Biochemist: The site on this target, the UPF0235 protein A3F75_12855 from Betaproteobacteria, mixes positively charged side chains with glycine-containing loops and a little nonpolar surface. How does a minibinder grip something so polar, in competition with water?

The target sequence is: MLSWYQTGGDGVTIHVHAQPGARRTEVIGLHGDCVKLRLASPPVDGKANACLIEFLARRLGVKRSQVTITRGTGSRRKTVFVAVARLQPAVLLEQEDEQA

The starting binder, of 91 residues, is: SNNKFEVYLDGDFIKAFKKASKEMKRAIRKGVRLARKAQSVEDLQRAAEELQREFPDIKSSYDEDDYGYYYIEFETPDEAFSLAIAEIKEQ

Folding the sequences together gives this model.
Amino acid sequence: MLSWYQTGGDGVTIHVHAQPGARRTEVIGLHGDCVKLRLASPPVDGKANACLIEFLARRLGVKRSQVTITRGTGSRRKTVFVAVARLQPAVLLEQEDEQA
Amino acid sequence: SNNKFEVYLDGDFIKAFKKASKEMKRAIRKGVRLARKAQSVEDLQRAAEELQREFPDIKSSYDEDDYGYYYIEFETPDEAFSLAIAEIKEQ
């Protein structure tokens, strides 16, 4: 079950299924070996990757520059590296507080 | 135009495509041709099956989402692509 991320010396690798076209960006849950997200971005204007990076940076409390898509930049199925050694990615599965 | 479907290739897709392996590029180019010729969703499903037969080392599959987009997915251990497809609306 918990194969959706792996920890390494320099950071954490997260496997993501990102579905664009939603009204808001949110984590849906686990799907296979991925965490599934819906992105508030159309699939056709090249903004989905930036939307994903910004969302992950905010939710994980890291800088955007620390979040890199290392595989699947042209796919809904992506591999993301977060350059923070003691990151706890399981916070992505916790309920997100609504913002004003 | 007689096309029923439009294929979307955004900037992130194109950048990734330029770096793709020769075989992945061939598979995607064929997927675009098949999607542009498709007259029904069943044709898109058959396109994914044909791609899987012609390119057995690339996992090719059909999917759709809740927002009116269809996909032909292409995946190997090293590369992954999602070809986004939408039905062309009259007018």

Structural biologist: We can compare each mutant with the running best, from which it is made. All structures and outcomes here are computed, with none measured in a laboratory.

Biochemist: What happens with D to A at position 63 and F to W at position 81?

Structural biologist: Predicted affinity falls. In binder strand 2, alanine gives up the salt bridge to target R76, while the tryptophan in strand 4 settles against target G74. Some bonds to target R71 also disappear, so polar losses may outweigh the added packing.

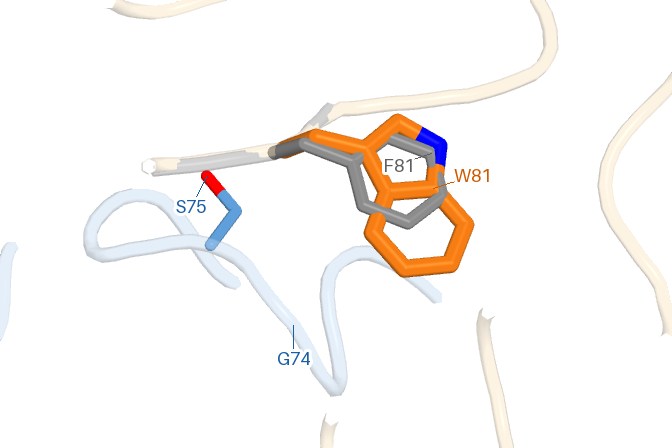
F to W at position 81 near target G74 and S75, with the old side chain gray, the new one orange and target residues blue. Here and below, any dashes link polar atoms that lie close in one sampled model; the discussion ignores those that don't recur across predictions.

Biochemist: And A to T at position 16 with D to Y at position 78?

Structural biologist: The modelled interface deteriorates sharply. The threonine in helix 1 gains a hydrogen bond to target T73, and loop position 78 still only grazes target R71. Binder E79 loses its backbone bond to that arginine, but this hardly explains so large a drop.

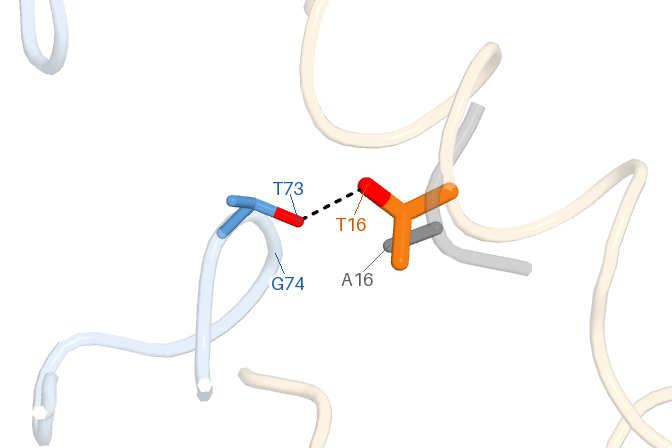
A to T at position 16, beside target T73 and G74.

Biochemist: What about D to T at position 63 and P to Y at position 77?

Structural biologist: The pair is predicted to weaken binding. The salt bridge to target R76 becomes a hydrogen bond, while loop position 77 keeps its backbone bond to target R71. Both mutants that neutralize binder D63 fare worse, suggesting that its charge matters.

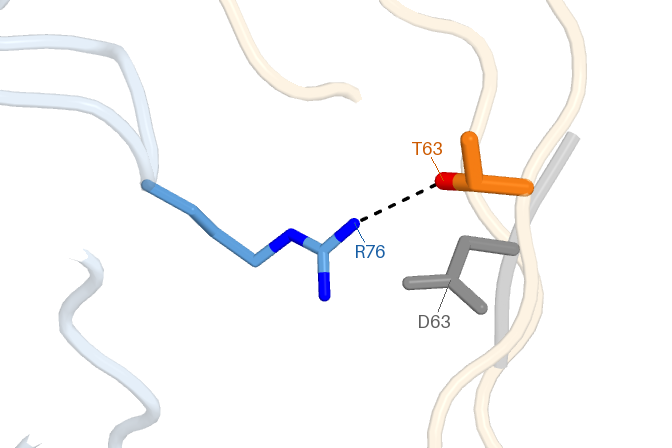
D to T at position 63, beside target R76.

Biochemist: Y to F at position 67, with A to L at position 84?

Structural biologist: Predicted affinity rises, and this becomes the running best. Without its hydroxyl, the loop's ring loses a hydrogen bond to target R38 but lies against target Q19 as well as G21 and A22. In strand 4, leucine reaches target P43, where alanine had no lasting contact. Either gain in packing could be responsible.

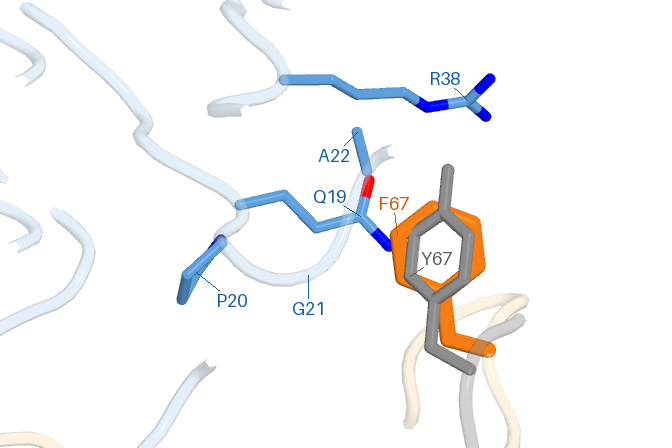
Y to F at position 67, with target Q19, P20, G21, A22 and R38.

Biochemist: How about D to G at position 10 and D to N at position 66?

Structural biologist: Together these loop substitutions are predicted to be damaging. Glycine loses the hydrogen bond to the backbone of target G46 and most contact with target V44. Asparagine, being neutral, cannot keep the salt bridge to target R38, and the hydrogen bond to target Q19 goes too.

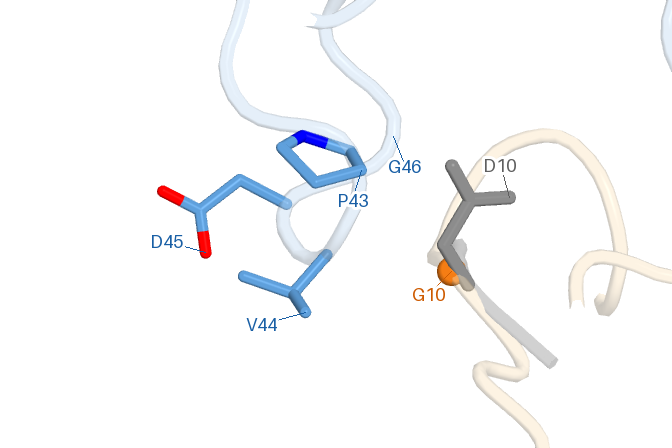
D to G at position 10, near target P43 through G46.

Biochemist: And D to N at position 10 with D to E at position 66?

Structural biologist: The modelled interface improves, and both substitutions join the running best. Binder N10 now hydrogen-bonds to the target backbone at P43 instead of G46; unlike a carboxylate, its amide can donate to a carbonyl. Binder E66 forms salt bridges with target K36 as well as R38, plausibly because glutamate reaches farther.

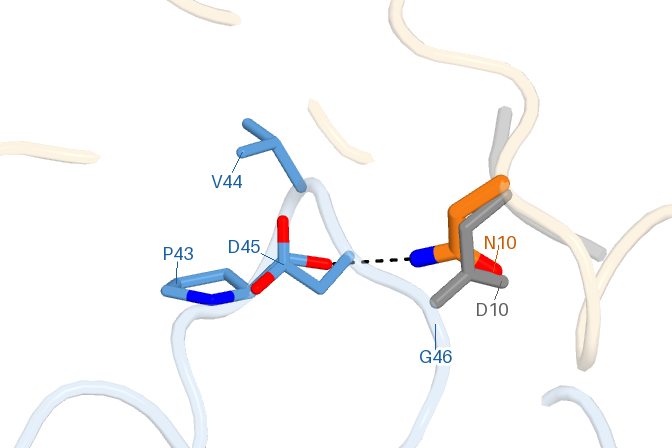
D to N at position 10, near target P43 through G46.

Biochemist: What of P to L at position 77 and S to D at position 82?

Structural biologist: They are predicted to be tolerated, with no clear gain, so the running best stays. The backbone bonds to target R71 and G74 persist. The aspartate in strand 4 adds a salt bridge to target R76 and a hydrogen bond to target S75, perhaps offset by the cost of shedding water.

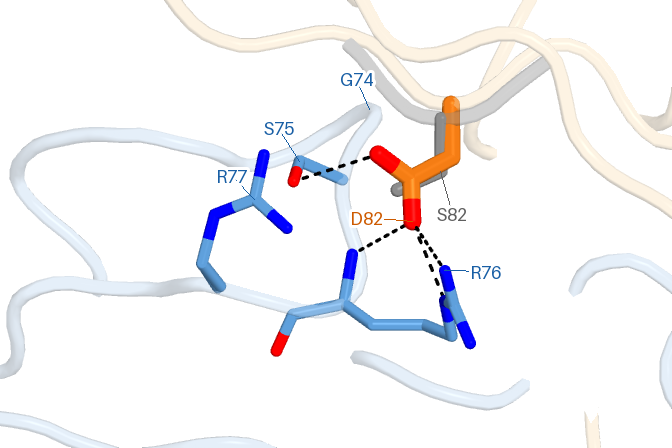
S to D at position 82, alongside target G74 through R77.

Biochemist: D to T at position 12, plus L to Y at position 84?

Structural biologist: Predicted affinity falls steeply. Binder D12, in helix 1, hydrogen-bonds to the target's A48 and N49 backbone and N49 side chain; threonine trades that network for a bond to the backbone of target G46. The tyrosine keeps target P43 but exchanges V44 for P20. The lost network is a likely cause, though neither substitution is isolated.

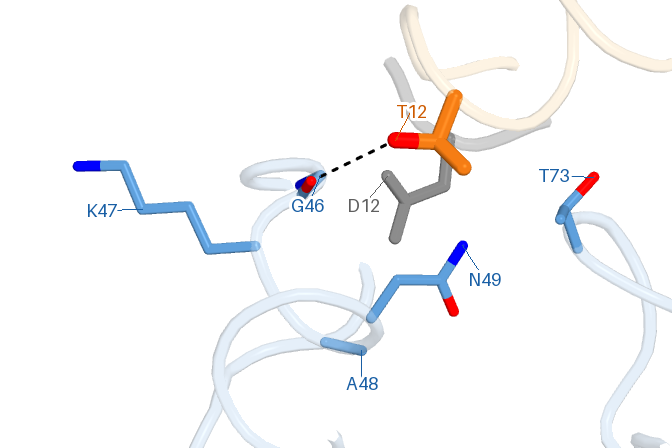
D to T at position 12, with target G46 through N49 and T73.

Biochemist: What follows from E to Y at position 66 and E to R at position 75?

Structural biologist: They are predicted to weaken binding greatly, and the mutant cannot be placed reliably. Binder E66 had paired with target K36 and R38, and binder E75, in strand 3, with target R71 and R77. Removing one charge and reversing the other probably spoils that match.

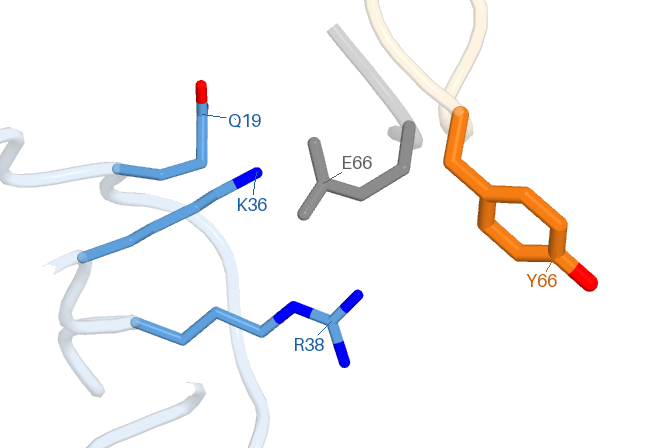
E to Y at position 66, overlaid on the earlier design's pose near target Q19, K36 and R38.

Biochemist: And Y to M at position 69 with D to Q at position 78?

Structural biologist: Predicted affinity is essentially unchanged, and neither is carried forward. Methionine in strand 3 lets go of target P43, while position 78 still just brushes target R71. The tyrosine's contact seems dispensable, perhaps because binder L84 also covers that proline.

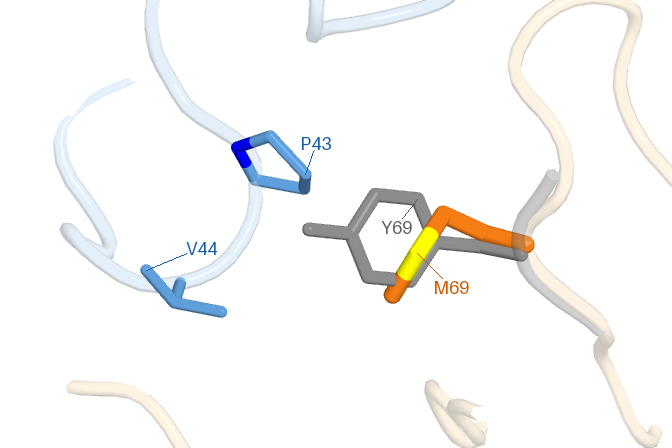
Y to M at position 69, near target P43 and V44.

Biochemist: E to K at position 66, together with Y to Q at position 71?

Structural biologist: That is predicted to be severely damaging, and the bound arrangement is uncertain. Lysine puts positive charge where glutamate met target K36 and R38, and strand 3 loses the ring that rested on target R76. Either could contribute.

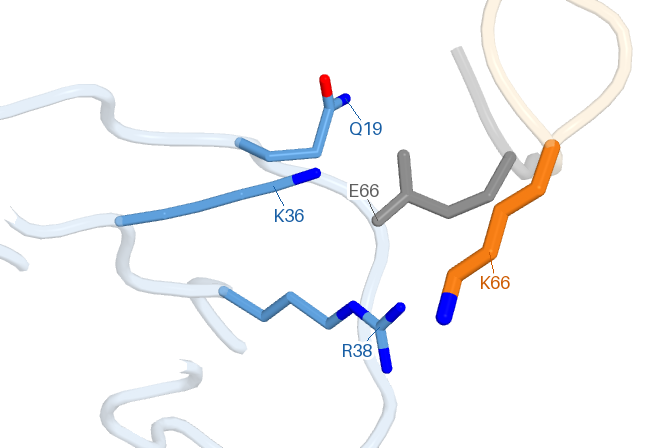
E to K at position 66, overlaid on the earlier design's pose near target Q19, K36 and R38.

Biochemist: How do G to Y at position 11 and F to R at position 67 fare?

Structural biologist: The modelled interface deteriorates markedly. The tyrosine in helix 1 gains contact with target G46 and K47. Arginine bonds to the backbone of target G21, but abandons the ring's packing along target Q19 through A22 and sits near target R38, which probably repels it.

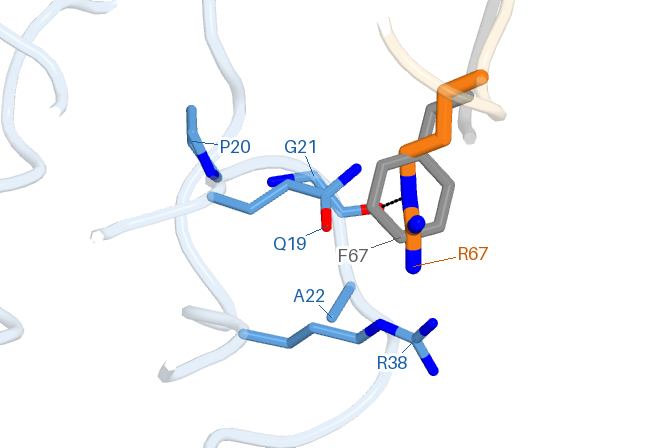
F to R at position 67, with target Q19 through A22 and R38.

Biochemist: What about F to H at position 13 and D to Y at position 65?

Structural biologist: Predicted affinity falls a long way. Histidine in helix 1 makes closer contact with target G74, and tyrosine in strand 2 swaps a hydrogen bond to target Q19 for packing and a backbone bond at target P20. Binder N10 also shifts its bonding. Losing an acid near a basic surface may matter, but the contacts give no clear explanation.

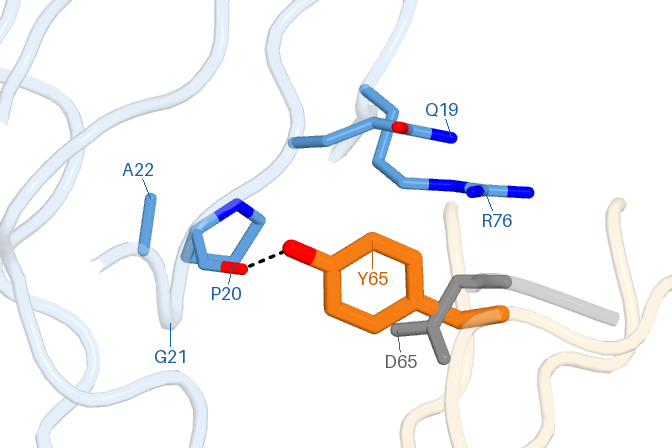
D to Y at position 65, with target Q19 through A22 and R76.

Biochemist: E to R at position 66, with F to Y at position 81?

Structural biologist: This mutant is predicted to weaken binding. Arginine still touches target R38, but like charges now meet where there was a salt bridge. The tyrosine only skims target G74, against which phenylalanine had nestled. Every mutant lacking an acid at position 66 does worse, though each carries another substitution.

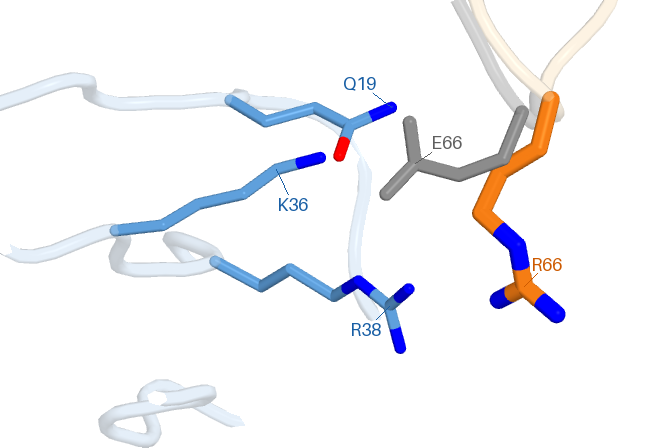
E to R at position 66, near target Q19, K36 and R38.

Biochemist: And E to Y at position 73 with S to E at position 82?

Structural biologist: They are predicted to be highly damaging, leaving no trustworthy bound structure. Strand 3 loses an acid that paired with target R76, and glutamate may be too long for the spot beside target G74 and S75 that accepts serine or aspartate.

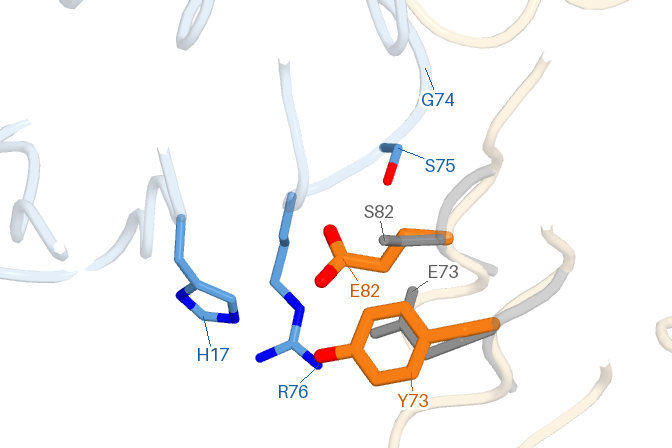
S to E at position 82 and E to Y at position 73, overlaid on the earlier design's pose near target H17, G74, S75 and R76.

Biochemist: What comes of E to D at position 75 and A to V at position 80?

Structural biologist: Predicted affinity falls sharply. Yet aspartate keeps the salt bridges to target R71 and R77, and valine in strand 4 presses on target R71 and S75, which alanine scarcely reached. These contacts do not explain the loss.

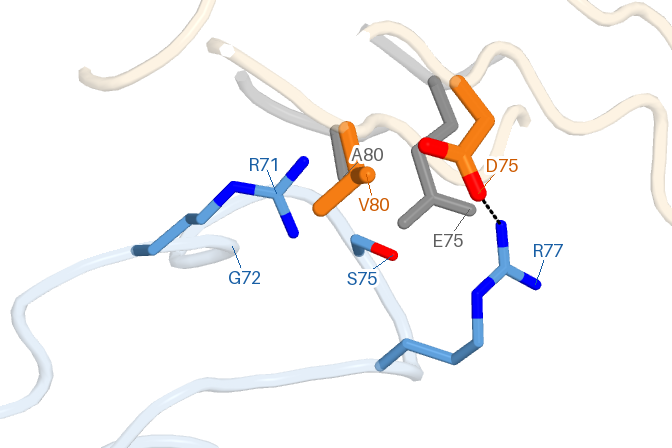
A to V at position 80 and E to D at position 75, with target R71, G72, S75 and R77.

Biochemist: Which design is best overall?

Structural biologist: The one carrying N10, E66, F67 and L84, which together are predicted to strengthen binding greatly over the start.

Its sequence is: SNNKFEVYLNGDFIKAFKKASKEMKRAIRKGVRLARKAQSVEDLQRAAEELQREFPDIKSSYDEDEFGYYYIEFETPDEAFSLLIAEIKEQ

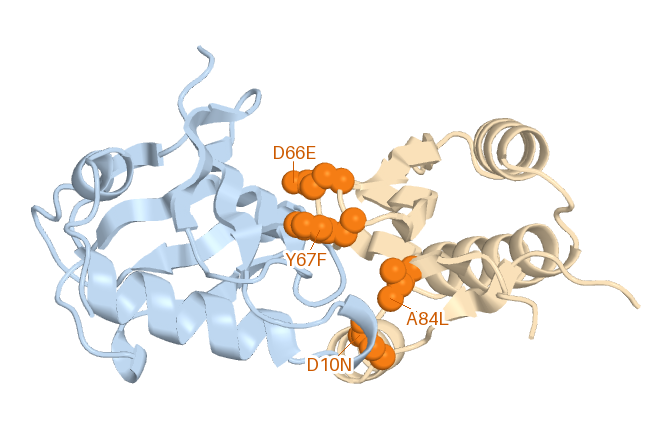
The final complex, with the target pale blue, the binder pale orange and side chains that differ from the start as orange spheres.

Biochemist: So what does this target want from a binder?

Structural biologist: The substitutions come in pairs, so individual preferences are inferences. The predictions favor acids facing the target's basic residues: binder E66 for target K36 and R38, binder D63 and E73 for target R76, and binder E75 for target R71 and R77. They favor packing from binder F67 along target Q19 through A22, binder L84 on target P43 and V44, and binder Y71 on target R76. Compact polar residues, the binder's N10, D12 and S82, supply hydrogen bonds to the target backbone.

Binder positions 69 and 77 appear more forgiving. The predictions argue against positive charge at binder positions 66, 67 and 75, against disturbing the network around binder D12, and against adding bulk merely because it makes new contacts.